Fitting a helical minibinder to a dinitrogenase iron-molybdenum cofactor biosynthesis domain-containing protein

This site mixes exposed nonpolar side chains, mainly on strands and a helix, with loops rich in polar and charged residues. A binder has to cover that surface while compensating for the water it strips from polar groups. The target is a dinitrogenase iron-molybdenum cofactor biosynthesis domain-containing protein, possibly just one domain of it, and the binder has 65 residues.

Target sequence: MICMKVCIPTRDNNGMEGAVEQHFGKALTYTILDTNSGEIFVVPNTSEHMGGVELPPELLRKYGVEIMLCAGLGYRAVKMFESYGIDVFVGAGGTVQDAVEAWKANQLHSASAENTCAEHDHHNHHH

Starting binder: EDFFDRAAREHGFSEDERSRFARPYRRMLRRARRRGLSPEQIERLKESFVEFMLHMREMRRRRQQ

Modelled complex:
């Protein structure tokens, strides 16, 4: 079984009960869960206005994050995370626990699949 | 005494570390208060920030090692 660290942008520091942030850029924190050990680490979001603090994808990659679970994320940001080897899933809500359970149950959508579906402006994928 | 200054002293954070993180720390707290986080949530955020600084120091030491 693959040991993965999963990251959820959050509004607070409340571990598995933390509230998923609906607007990615407004997240106060990133909650990182090691899915094998159950360890949780909460990282303050310092990237927006901080000289000398690394950008979120690079920083998260250093923590070993491979998966991002969020409510939504723009295509440019998704591409940036993917370039650091972080796969993005969208549709997360509720608590961190809720997001992780939804992801494990395959109820969230891969942003790469969403990008492909977004190219259906003219329904070319339903032919 | 301010929590950030006490934590920095207790953990031996350098002047460089303190100056890099002092403004981000205060901004985080302002954002949290504006959102209406409870005093308990604020205290947990403060502790989180110190843990984050400790992790950043550890990662820098490993990179330089």

Every structure and outcome here is computed, with nothing measured experimentally. Each step makes one or more replacements in the template, meaning the best design so far, and is judged against it.

1. P24->V with R27->Q leaves the modelled interface about as good as before. In binder helix 2, P24 rests on target T46, whereas valine meets target M50. Glutamine loses R27's faint contact with that methionine. The starting design remains the template.

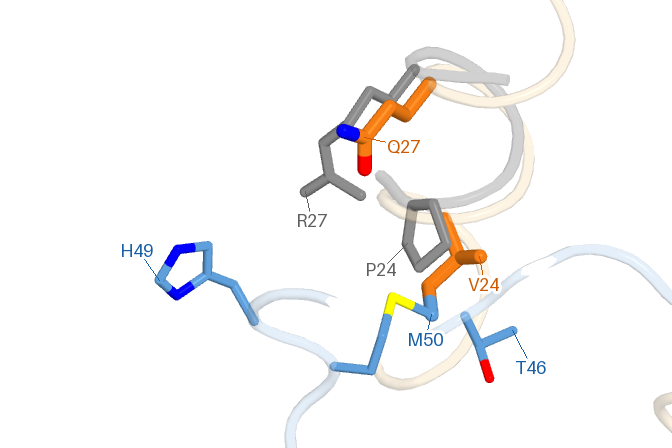
P24->V and R27->Q near target T46, H49 and M50, with old side chains gray, new ones orange and target residues blue. These views use one predicted model apiece and draw its polar contacts as dashes; some don't hold up in repeat predictions, and the text doesn't count them.

2. Q41->R is computed to be neutral and is not kept. In binder helix 3, glutamine only grazes target D12, while arginine lies against it and forms a salt bridge. The attraction may merely repay the cost of desolvating the charges.

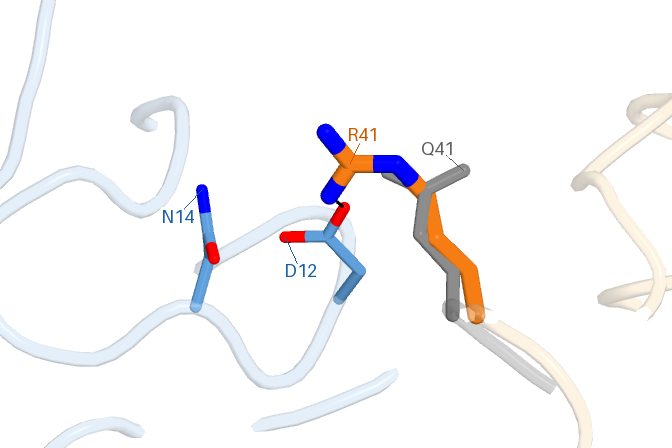
Q41->R beside target D12 and N14.

3. R27->P makes no appreciable difference to the calculation, so the template stands. Proline has no lasting target contact, and binder R35 and M59 slip off target L28 and Y63, respectively. Proline often disrupts helices, but no net penalty shows here.

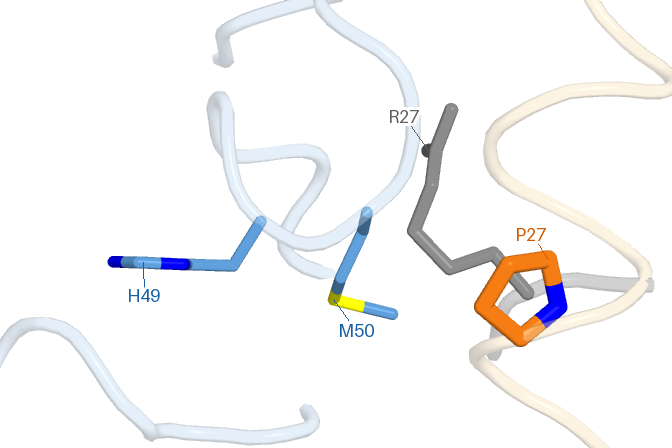
R27->P beside target H49 and M50.

4. R35->L leaves predicted binding about the same and is set aside. This helix 2 arginine pairs with target E21, hydrogen-bonds to the target K26 backbone and leans on target K26 and L28, but sits near the positive target R11. Leucine contacts target R11 and L28, while binder R31 gains a hydrogen bond to the target A27 backbone. Relief of repulsion may offset the lost polar bonds.

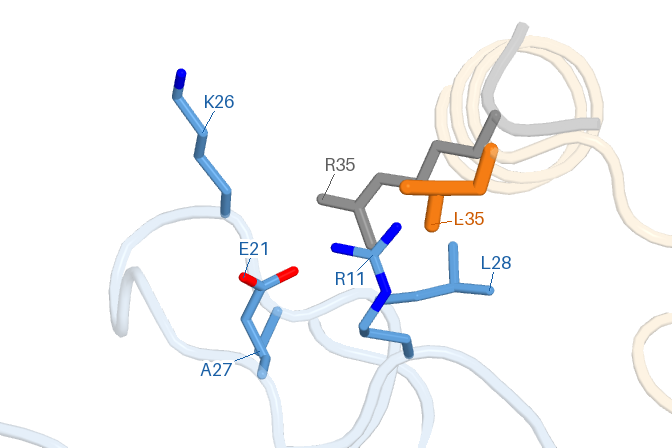
R35->L among target R11, E21, K26 and L28.

5. L45->F with F52->I is disfavored by the calculation and is dropped. In the template's helix 3, L45 brushes target N13 and T29, and F52 covers target V43, P44 and L59. The variant cannot be placed reliably, so its contacts are unknown. Crowding at binder position 45 and loss of the ring at 52 are both plausible causes.

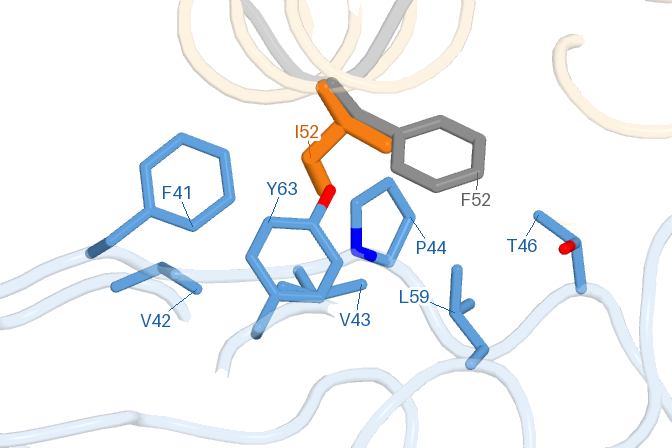
F52->I laid onto the earlier design's pose, near target V43, P44 and L59.

6. R35->Q has little effect on the modelled interaction, and arginine stays. Glutamine retains the hydrogen bond to the target K26 backbone and contact with target L28, shedding both the salt bridge and the repulsion. Binder F21 reaches target V53, while binder M59 leaves target Y63. A charge at position 35 seems dispensable.

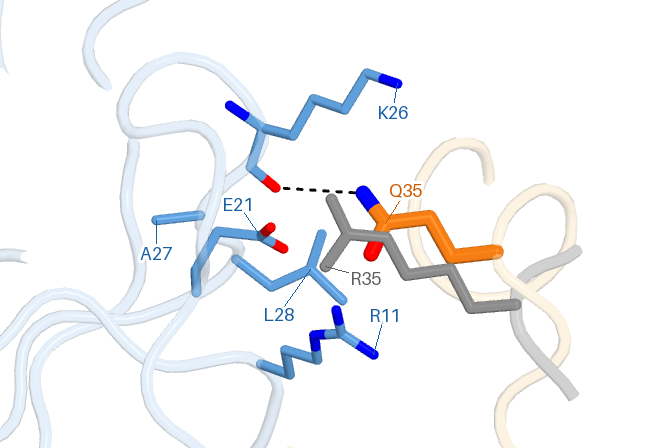
R35->Q among target R11, E21, K26 and L28.

7. With F52->Y, the modelled interface improves, giving a new template. The ring still covers target P44 and L59, but trades target V43 for packing and a hydrogen bond with target T46. Tyrosine plausibly suits a nonpolar patch with a hydroxyl at its edge. Helix 2 also gains: binder M28 meets target P44, binder A32 meets target L28, and binder R31 hydrogen-bonds to the target A27 backbone. Binder R44 and S48 lose their hydrogen bonds to target N13.

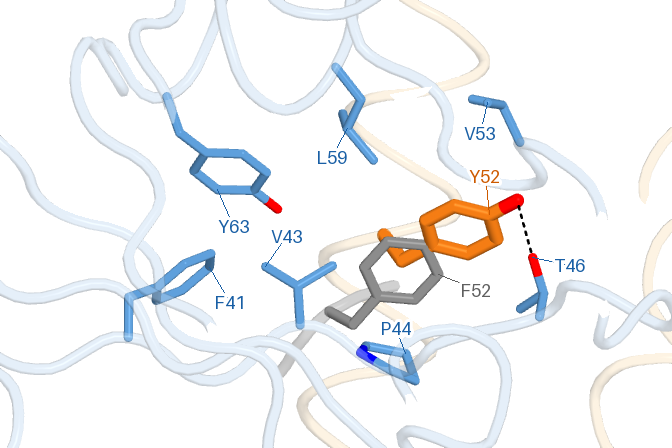
F52->Y with target V43, P44, T46 and L59.

8. Q41->Y is predicted to weaken binding greatly and is discarded. In this template, binder Q41 lies against target N13 and hydrogen-bonds to both it and target N14. The variant has no dependable binding pose, so it is only an inference that a bulky, rigid ring fits poorly against this loop.

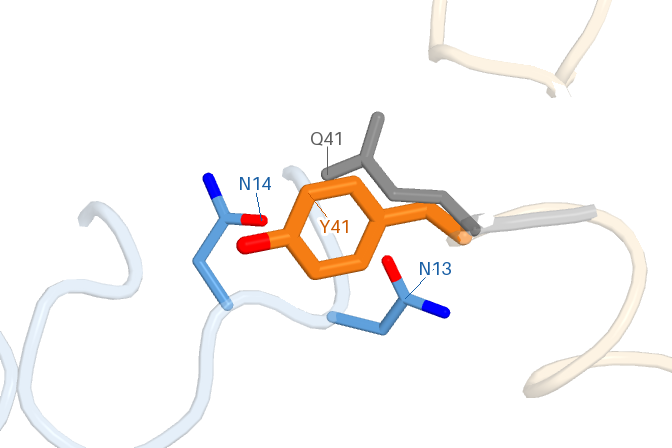
Q41->Y laid onto the earlier design's pose, beside target N13 and N14.

9. R27->D is neutral in the calculation and is not adopted. Binder R27 now touches target E48, whereas aspartate finds no stable partner. Tolerance of a charge reversal suggests that this contact contributes little.

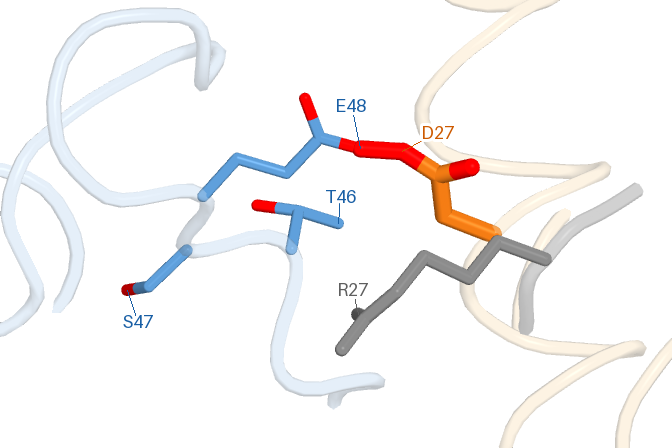
R27->D near target T46, S47 and E48.

10. M28->F is computed to be favorable and joins the template. From binder helix 2, methionine reaches only target P44, while phenylalanine spans target L28, T29 and P44. Binder L45 also settles against target N13. The broad ring probably covers these strand residues more fully than a slender, flexible chain can.

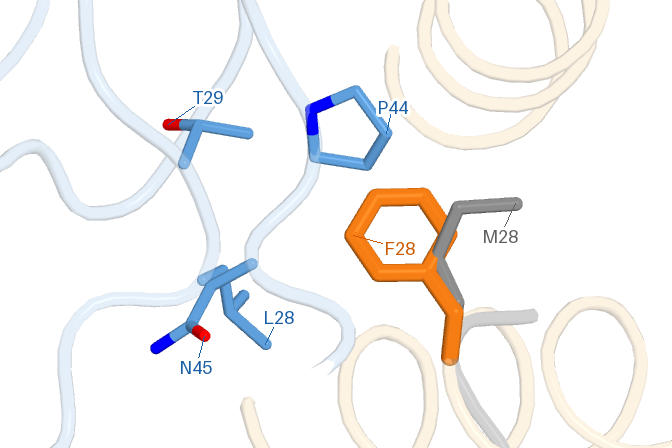
M28->F with target L28, T29, P44 and N45.

11. With F49->L, the modelled interaction gets weaker, so phenylalanine stays. The helix 3 ring touches target P44 and T46, but leucine retains only P44. Nearby packing shifts: binder Y25 gains target T46, binder F28 exchanges target T29 for N45 and T46, and binder Y52 stops packing against target T46. The neighbors apparently cannot make up for the smaller side chain.

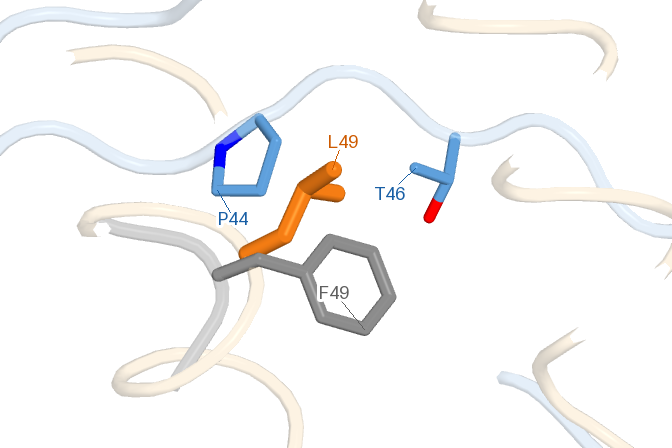
F49->L beside target P44 and T46.

12. H55->F is predicted to strengthen binding and is carried forward. Histidine in binder helix 3 contacts target Y63, and phenylalanine adds the adjacent K62 on the same target helix. A less polar ring may better match the tyrosine ring and the hydrocarbon stretch of the lysine.

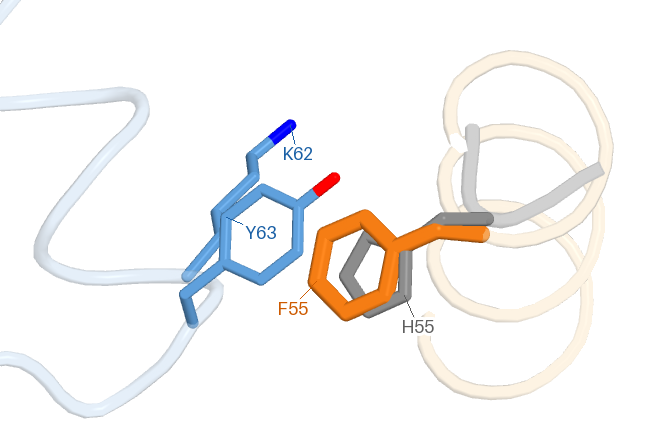
H55->F beside target K62 and Y63.

13. A8->V with R27->D leaves predicted binding essentially unchanged, and neither is kept. Binder position 8, in helix 1, makes no persistent target contact with either side chain. Aspartate loses R27's glancing contacts with target E48, H49 and M50, and binder R31 loses its packing and salt bridge with target E48, at no evident net cost.

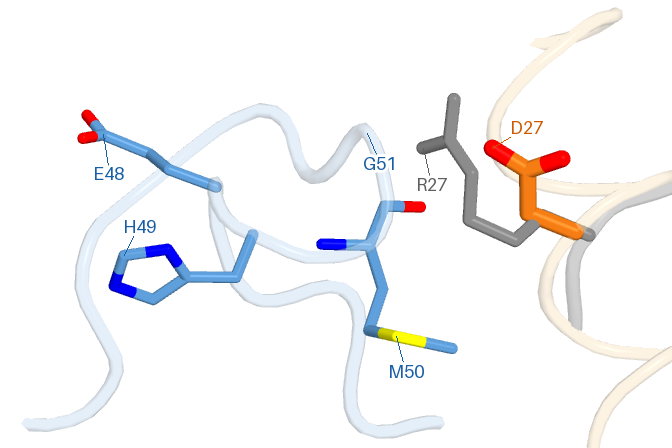
R27->D near target E48, H49, M50 and G51.

14. R27->D alone is computed to be neutral too, leaving the template as it is. The same glancing contacts disappear, and this time binder R31 loses its hydrogen bond to the target A27 backbone. This suggests that A8->V is not masking a penalty in the previous step.

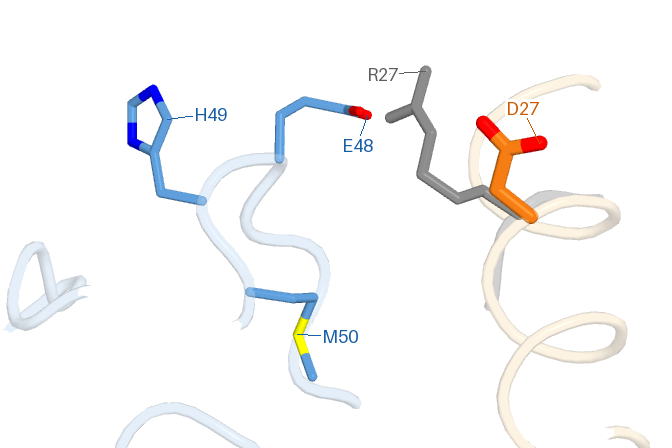
R27->D near target E48, H49 and M50.

15. S48->D with R63->E is favored by the calculation, and both helix 3 replacements enter the template. Binder S48 hydrogen-bonds to target N13, whereas aspartate rests on target V42 and binder R44 picks up a bond to target N13. At binder position 63, arginine puts a positive charge near target K62, while glutamate forms a salt bridge with it. Turning repulsion into attraction is a plausible explanation, but neither replacement is tested alone, so neither can take the credit.

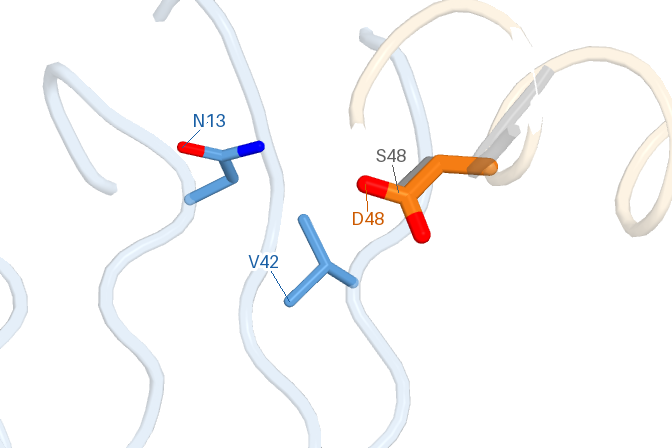
S48->D with target N13 and V42.

16. With F28->Y, the modelled interface deteriorates sharply, and phenylalanine is retained. Tyrosine keeps contact with target L28 and P44 but loses target T29. Hydrogen bonds from binder R31 to the target N45 backbone and from binder R44 to target N14 also go, although binder R35 gains one to the target R11 backbone and binder F55 reaches target L59. The added hydroxyl shows no bonding partner on the target, so it may be costly to bury or may displace the ring.

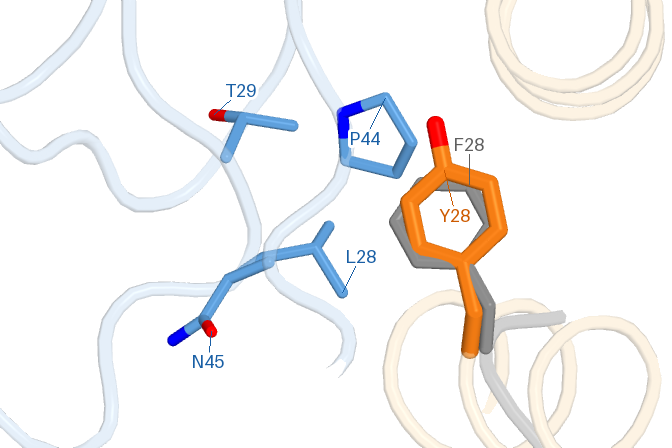
F28->Y with target L28, T29, P44 and N45.

17. Q41->S leaves the modelled interaction about as strong as before and is not kept. Glutamine hydrogen-bonds to target N13 and N14, which serine only skims. Those bonds seem expendable, which points to ring bulk as the likelier problem in step 8.

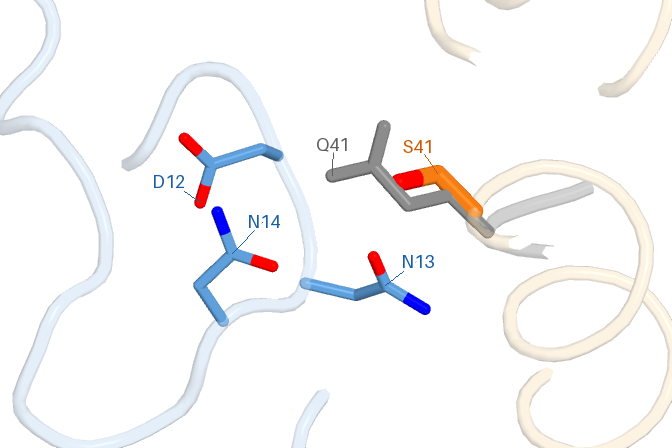
Q41->S near target D12, N13 and N14.

The best design overall is the template from step 15, carrying M28->F, S48->D, F52->Y, H55->F and R63->E. Its interface is predicted with confidence, and the calculation favors it over the start by a wide margin.

Final binder: EDFFDRAAREHGFSEDERSRFARPYRRFLRRARRRGLSPEQIERLKEDFVEYMLFMREMRRREQQ

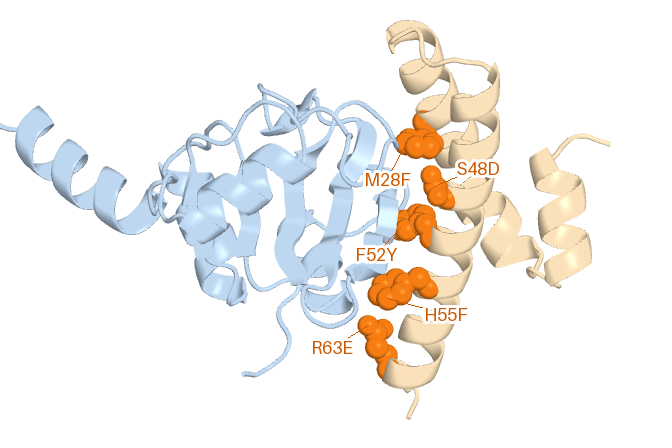
The whole final complex, with the target pale blue, the binder pale orange and side chains that differ from the start as orange spheres.

The predictions favor an aromatic core around target P44, with each ring matched to its surroundings. Binder position 28 prefers phenylalanine against target L28 and T29, and position 49 prefers phenylalanine across target P44 and T46. At binder position 52, tyrosine offers both packing and a hydrogen bond to target T46. Phenylalanine at binder position 55 extends the covered surface to target K62 and Y63. Acidic residues at binder positions 48 and 63 are favored as a pair, the latter facing target K62.

Binder positions 27 and 35 tolerate varied chemistry in the templates tested, even though both form salt bridges in the final model. The calculations argue against tyrosine at binder positions 28 and 41, against shrinking F49 to leucine, and against combining L45->F with F52->I.